Fitting an antibody to a mixed surface on SilR

Where charged and oily side chains lie side by side, a binder has to cover the oily ones without stranding the charges. That was the problem posed by this site of helices and loops on SilR, a probable transcriptional regulatory protein from Pseudomonadota. No binder here was made or tested; structures and outcomes alike were computed.

Target: MKTLTSGEIAKYCDVNLRTVIRWIDSGRLKGYKLPGGGNNRVKEEDFLAFLQDNELPIPADFQSKETRVLIVDDELQVAKAISRVTTRAGFKSVIATDPFMAGALLTSFKPQLMTLDLSMPGVNGYDIVKFARHDYDDKSLKILIISALGEEQRQQALDLGADMSLPKPFSNKELLNTIESLLVK

Starting antibody Fv: VH: EVQLVQSGAEVKKPGDSLKISCKGSGYNFINRWIGWVRQKPGKGLEWMGIINPYKGSTRYSPSSLGQVSISVDKSISTAYLQWSSLKASDTAMYYCARNKHPGFLHGGDGGFGYWGQGTLVTVSS VL: QSVLTQPPSVSAAPGQKVTISCSGSNSNIGKYDVSWYQQLPETAPKLLIYENDLRASGIPDRFSGSKSGTSATLGITGLQTGDEADYYCGTAESSKSVLVFGTGTKVTVL

A model of the two together, with the target as the first chain:
Amino acid sequence: MKTLTSGEIAKYCDVNLRTVIRWIDSGRLKGYKLPGGGNNRVKEEDFLAFLQDNELPIPADFQSKETRVLIVDDELQVAKAISRVTTRAGFKSVIATDPFMAGALLTSFKPQLMTLDLSMPGVNGYDIVKFARHDYDDKSLKILIISALGEEQRQQALDLGADMSLPKPFSNKELLNTIESLLVK
Amino acid sequence: EVQLVQSGAEVKKPGDSLKISCKGSGYNFINRWIGWVRQKPGKGLEWMGIINPYKGSTRYSPSSLGQVSISVDKSISTAYLQWSSLKASDTAMYYCARNKHPGFLHGGDGGFGYWGQGTLVTVSS
Amino acid sequence: QSVLTQPPSVSAAPGQKVTISCSGSNSNIGKYDVSWYQQLPETAPKLLIYENDLRASGIPDRFSGSKSGTSATLGITGLQTGDEADYYCGTAESSKSVLVFGTGTKVTVL
């Protein structure tokens, strides 16, 4: 059974260690002491239940490794940068650098999340969003637009059925925060 | 560095609609509740309500319930306070504020750790 | 409507100590943690104290908080002219599942 220390929980929740100890002492967070009266320990499942009970998002470290991310961007260096973030977060990721490969991977890889660049040669990115929502049979797919285009163009993709957008350029932190927000909906 | 940046001052007439904004940065926007606090001229602080950007859950003070709407657009890390019909008594400074702790009530309040700069709303004929 | 009562004003000379009370009930202070806020003239409030007695980041130790029963107290030692501000307590209220602020206290440095 995997367990967490009060210090690890304090980091995940971005709170003072005293706050976590008070959560345990009050029974808001179920914890126990190791033999010999040492530091508090919290079972991973009890921490996740605490987060759920308080309407809090699940940190990426605890998301299933079966979560699959399809990265669609014709700029391979950008796609690799996105893939490094998603892989470090524990997701299984594949890259498609063209729309035909993206379509094939939608059916064979069956991702929970697709990141999509709007400005790929030869295909309108808006058409890919429409295809994913009308012709692809998994309506639970989350679509994150990642594009250098302006707010109006990104909003147009959202209107067509994309779930969120992130402008280029982006930091690794911005990307991870956006993905975490999207996958816990 | 956590920052809350609010939209600019507003001068309105009774009956006008209004939507003011609060953009959060320097943290994961869905990890903390955002509240709205008003301060009428010469008066103290009054909590109006709060929203959890993760679930969209809201709570309103009795005086604000049915009078304003609190919402978020988490794609741009922004919270809103909205009136459908302003009254002269809505003249006040409006602050957004982020909870210090992740929970509300039962998850430990922790108080409002971060505050926006305020949006002055003036409603007069 | 606030249900947390504070004195309207307190005053003392520089270097002295002031205390500010915050009186509530079993449904608020008696049940939930108290926070304290400083509002300097023409500025947004700033968190001073949370969890009854824990100082927020960057707050000097001459600010202290305590709670007993249904009352809370903010203490300021070594009073400085820069401490002249309005001070508010805050907590949750179980009867409405809301947050409430105290009536506010103006601190004047003589």

H: and L: mark the binder's heavy and light chains, each numbered sequentially, and unprefixed residues belong to the target. A script chose the replacements, and each round was built on and compared with the current lead.

What H:S57Y produced in the first round was far weaker predicted binding. In CDR-H2, the serine had hydrogen-bonded to E55, while the tyrosine variant could not be placed reliably. Tyrosine also has a hydroxyl, but its ring probably carried it too far out for this spot.

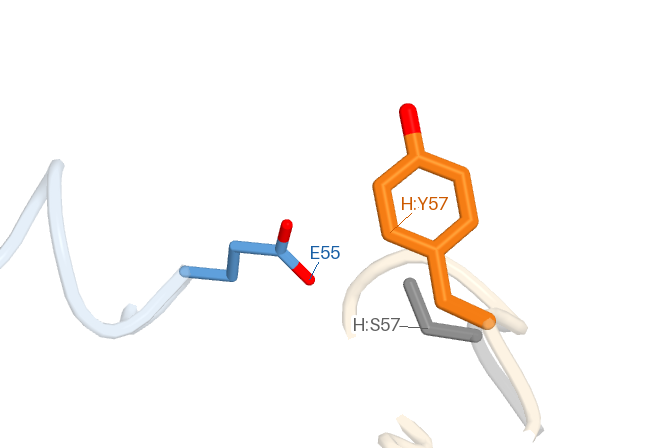
H:S57Y near E55, with the old side chain gray, the new one orange and the target blue. Only one of the repeated predictions is pictured each time, with dashes for its possible hydrogen bonds; the text goes by what most predictions agree on, which may be fewer bonds.

In silico, the affinity of H:G26A + H:I30V + H:N31D + H:G108H was on par with the current lead. In CDR-H1, H:I30 had rested against P57 and S181, whereas the shorter valine only grazed P57. The other replacements made little or no contact. Elsewhere, salt bridges to R18 and R22 were reshuffled and H:D109 gained a hydrogen bond to W23, perhaps balancing the losses.

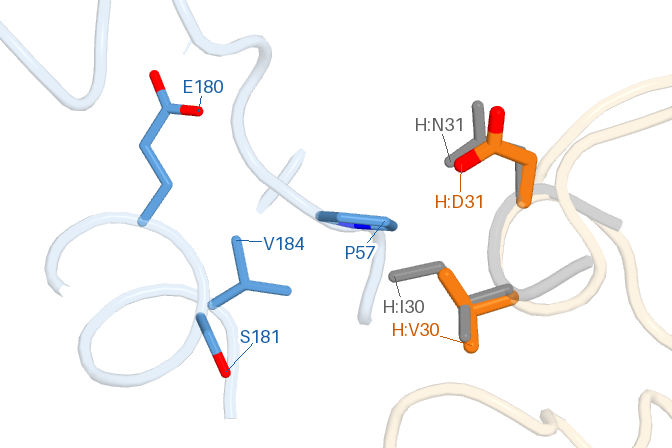
H:I30V + H:N31D with P57, E180, S181 and V184.

My read on H:L105R + H:H106D + H:G110V, all in CDR-H3, was a predicted gain in affinity. Unlike the leucine, H:R105 engaged the target, hydrogen-bonding to the D53 backbone and, through its own backbone, to N54. H:D106 traded a backbone hydrogen bond to R28 for a salt bridge, while H:V110 stayed clear. The unchanged H:F104 now settled against W23, R28 and F50. Polar pairing and ring burial may both have helped, and the trio became the current lead.

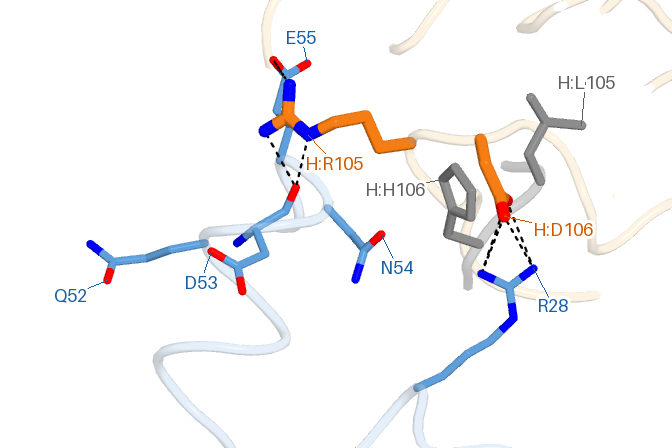
H:L105R + H:H106D with R28, D53, N54 and E55, the old binder overlaid on the new pose.

The H:H101N + H:F104V + H:R105F change seemed to do little to predicted binding. H:N101 only brushed V15 and T19, where histidine had packed, and the other two positions lost their hold on the target. L:L54 gained contact with N16. A tie despite these losses hinted at offsetting effects.

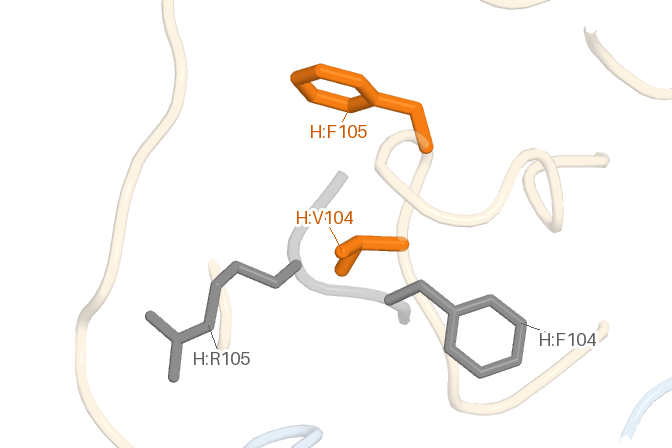
H:F104V + H:R105F, with the old binder overlaid on the new pose.

Modelled binding after H:F104L + H:R105Q + L:Y50F was weaker. Leucine kept the ring's contacts with R28, F50 and N54 but missed W23. Glutamine bonded to E55 instead of the D53 backbone, and framework position L:50 lost its faint touch on N16. These modest shifts did not single out a cause.

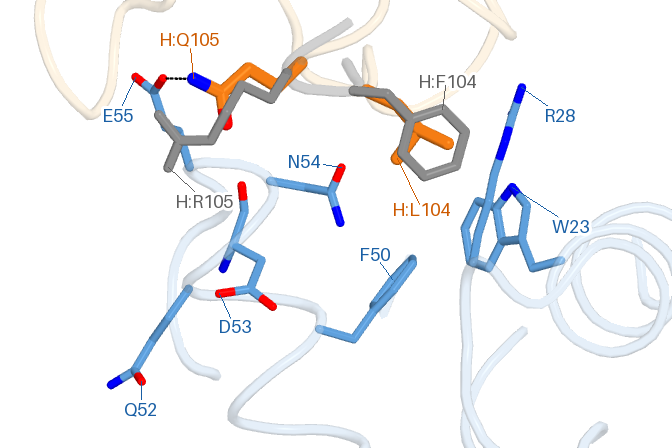
H:F104L + H:R105Q with W23, R28, F50, D53, N54 and E55.

The computed call for H:Y54L + H:G103Y + L:L54P was that binding went down. In CDR-H2, H:Y54 had lain across E55, L56 and P57, and leucine no longer covered E55. H:Y103 merely skimmed N54, and L:P54 kept the contact with R18. Lost coverage could have been the cost, as could the backbone constraints of removing a glycine and adding a proline.

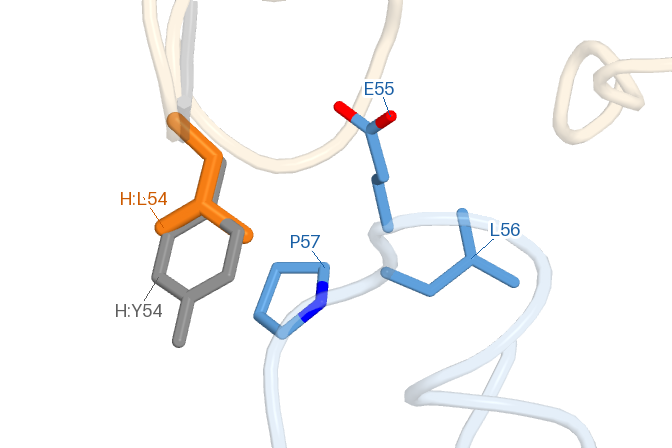
H:Y54L with E55, L56 and P57.

What H:H101N produced on its own was tighter predicted binding, and it joined the current lead. Histidine had pressed on V15 and T19, while asparagine kept only V15, and L:L54 again reached N16. The smaller side chain may have let the neighboring loops sit more comfortably. This gain could also have masked a cost in the earlier combination.

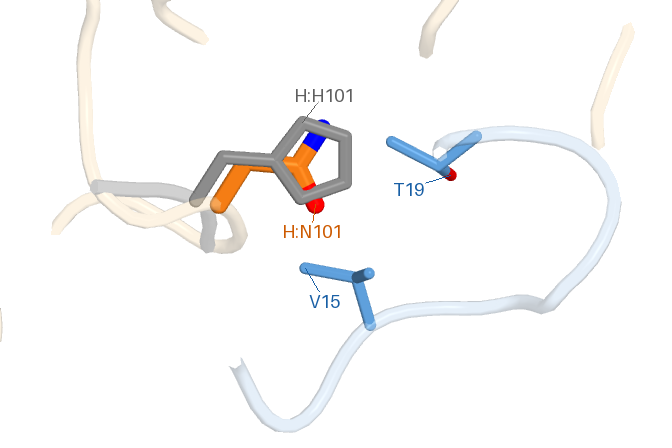
H:H101N with V15 and T19, the old binder overlaid on the new pose.

In silico, the affinity of H:Y54F + H:G103D + L:Y50G + L:N52K fell far below the current lead. No dependable docked structure emerged. H:Y54 had covered E55, L56, P57 and V184, while the other three barely met the target. Lysine near R22 might have been repelled, and glycine might have hollowed out the framework, but neither effect was isolated.

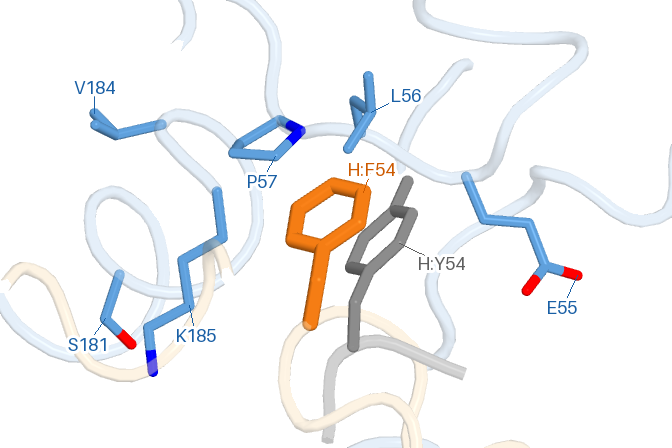
H:Y54F with E55, L56, P57 and V184.

My read on H:F104V alone was no real difference in predicted affinity. Valine touched W23, R28, F50 and N54 just as phenylalanine had, although the salt bridges from H:R105 to E55 and H:D106 to R28 disappeared. Apparently neither the ring nor those charge pairs were essential. The current lead kept its phenylalanine.

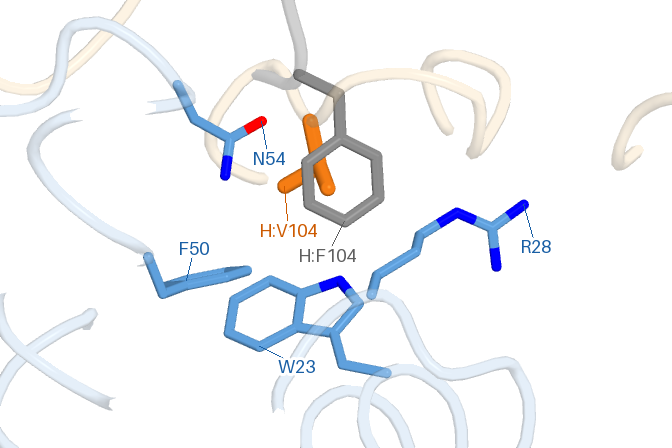
H:F104V with W23, R28, F50 and N54.

The H:N28L change seemed to leave predicted binding where it was. This CDR-H1 asparagine had only brushed N177 and E180, and leucine made no lasting contact. At the rim, there was probably little to lose.

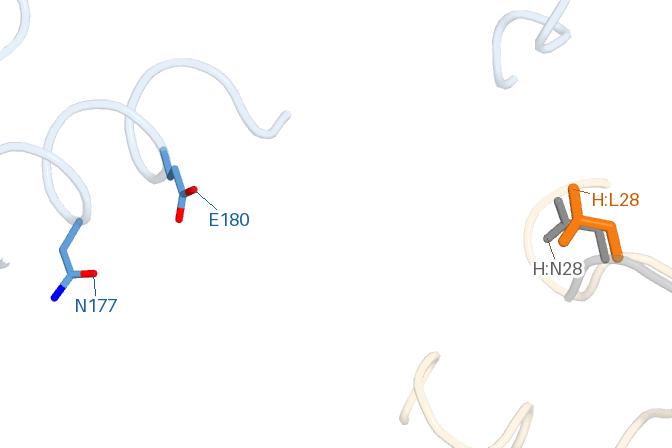
H:N28L with N177 and E180.

Modelled binding after H:N28S + H:Y54V + H:R105K was weaker. Serine reached N177, but valine gave up most of the tyrosine's coverage, and lysine lost arginine's links to N54 and E55. H:S57 also let go of E55, and H:N52 shifted from that residue's backbone to its side chain. A looser grip around E55 was a plausible cause.

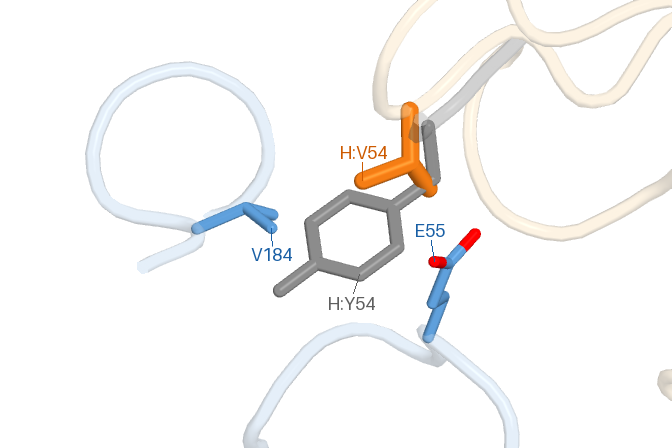
H:Y54V with E55 and V184, the old binder overlaid on the new pose.

The computed call for H:N52Y + H:P102G + H:F104R + L:N52D was that binding dropped sharply. The variant's position on the target was too uncertain to read contacts from. Previously, H:N52 had bonded to the E55 backbone, H:P102 had nestled against V15, W23 and L56, and L:N52 had grazed R22. Glycine removed a rigid, oily contact, and arginine replaced a ring that had lain beside the positive R28. Either could have hurt, as could the bulk of H:Y52.

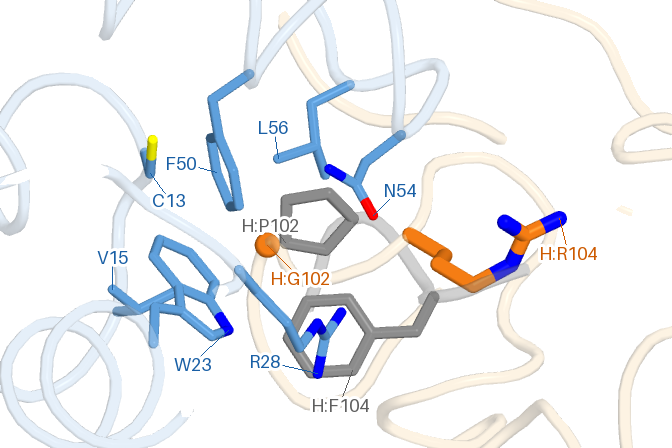
H:P102G + H:F104R with V15, W23, R28, F50 and L56.

What H:N52K produced was weaker predicted binding. Lysine formed a salt bridge with E55, but at the price of asparagine's hydrogen bond to its backbone, and both H:K55 and H:R105 stopped packing against it. With those positive residues already nearby, another long one probably crowded the site.

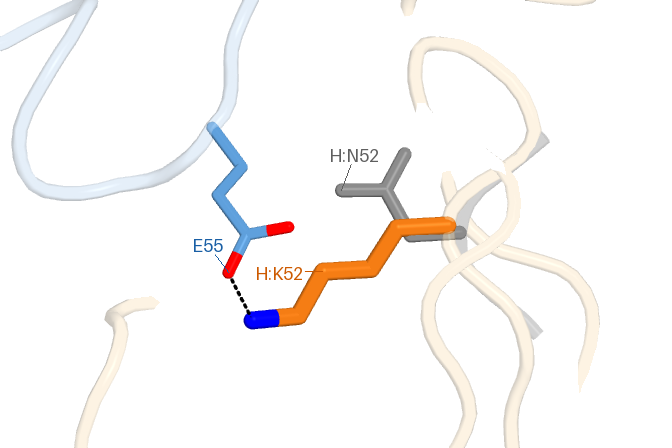
H:N52K with E55.

In silico, the affinity of H:I30F + H:S57P + H:N101R declined steeply from the current lead. Phenylalanine kept S181 but lost P57, proline could not supply serine's hydrogen bond to E55, and arginine lay against T19 rather than V15. The light chain's salt bridges also rearranged. The result fit a need for serine at H:57 without isolating it.

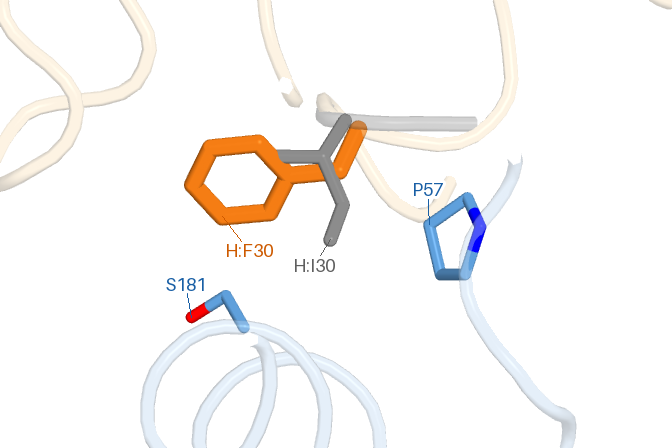
H:I30F with P57 and S181, the old binder overlaid on the new pose.

My read on H:R105I + L:A56P + L:A92W + L:E93D was roughly unchanged predicted affinity. Isoleucine dropped arginine's contacts with N54 and E55, and H:F104 came away from W23, R28 and F50. The light-chain positions stayed off the target throughout. The contacts did not explain the tie, though it again suggested that this stretch of CDR-H3 was forgiving.

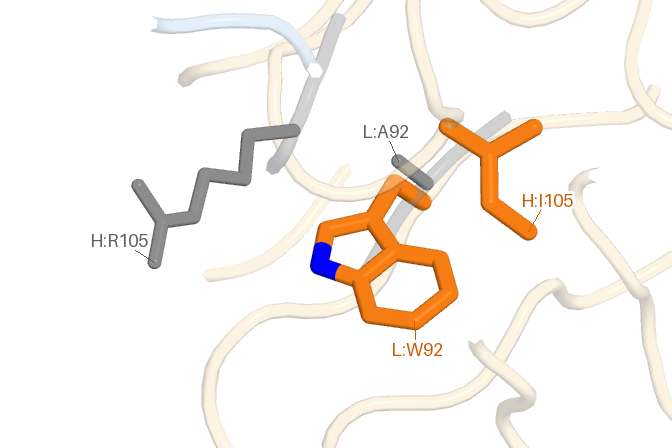
H:R105I + L:A92W, with the old binder overlaid on the new pose.

The H:N99L + H:K100I + L:S95R + L:L99A change seemed to help predicted binding, and it became the current lead. None of these CDR-H3 and CDR-L3 positions had held the target, and afterward only H:I100 brushed D14. Direct contacts did not account for the gain, which may have come from better support of the loops.

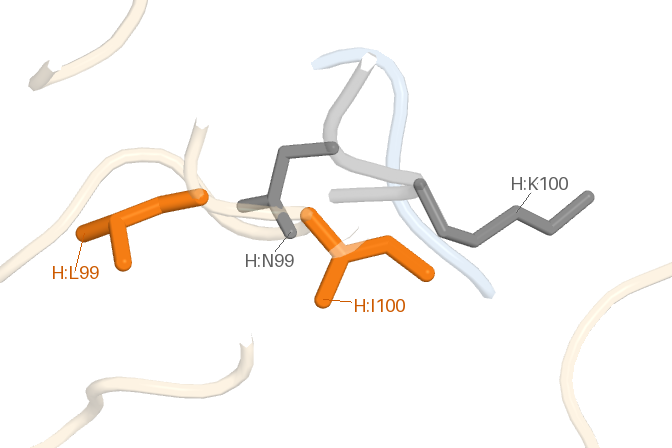
H:N99L + H:K100I in the binder.

Modelled binding after H:N31Y + H:R32W + L:L54D was far weaker. H:Y31 leaned more firmly on P57, and L:D54 exchanged packing on N16 for salt bridges to R18 and R22, while L:D33 and L:E51 each lost a bridge. In CDR-H1, H:R32 had hydrogen-bonded to the backbone of C13 and D14, where tryptophan merely packed. Covering those polar groups without bonding to them may have been costly.

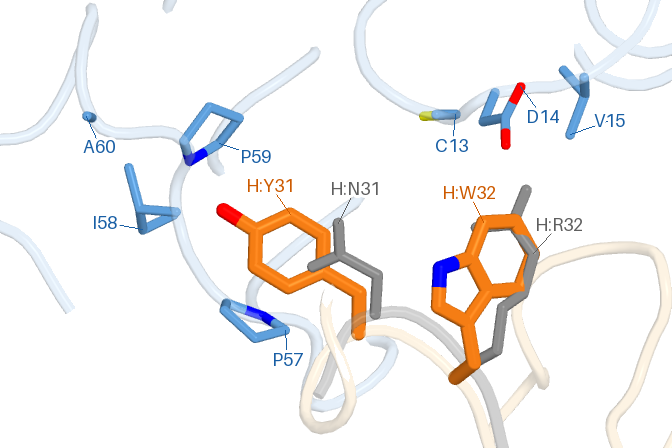
H:N31Y + H:R32W with C13, D14 and P57.

The best design overall carried H:N99L + H:K100I + H:H101N + H:L105R + H:H106D + H:G110V + L:S95R + L:L99A. It was predicted to bind far better than the start, with a confidently modelled interface.

Final design: VH: EVQLVQSGAEVKKPGDSLKISCKGSGYNFINRWIGWVRQKPGKGLEWMGIINPYKGSTRYSPSSLGQVSISVDKSISTAYLQWSSLKASDTAMYYCARLINPGFRDGGDVGFGYWGQGTLVTVSS VL: QSVLTQPPSVSAAPGQKVTISCSGSNSNIGKYDVSWYQQLPETAPKLLIYENDLRASGIPDRFSGSKSGTSATLGITGLQTGDEADYYCGTAESRKSVAVFGTGTKVTVL

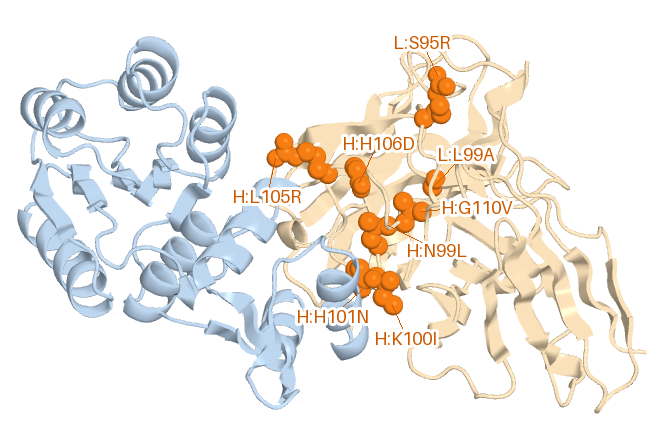
The final complex, with the target pale blue, the binder pale orange and the changed side chains as orange spheres.

For this target, the predictions favor small hydrogen-bonding side chains around E55, namely H:N52 and H:S57, and asparagine over histidine at H:101 beside V15. They also favor keeping H:Y54 across E55, L56 and P57, H:P102 against V15, W23 and L56, and H:R32 at the C13 and D14 backbone, although those three were changed only in combinations. The acidic L:D33, L:E51 and L:D53 meet R18 and R22 in the model. H:F104, H:R105 and H:D106 complement the patch around W23, R28 and N54, with room for valine at H:104 and some variation at H:105. The clearest things to avoid are tyrosine at H:57 and lysine at H:52, where even a new salt bridge came with weaker predicted binding.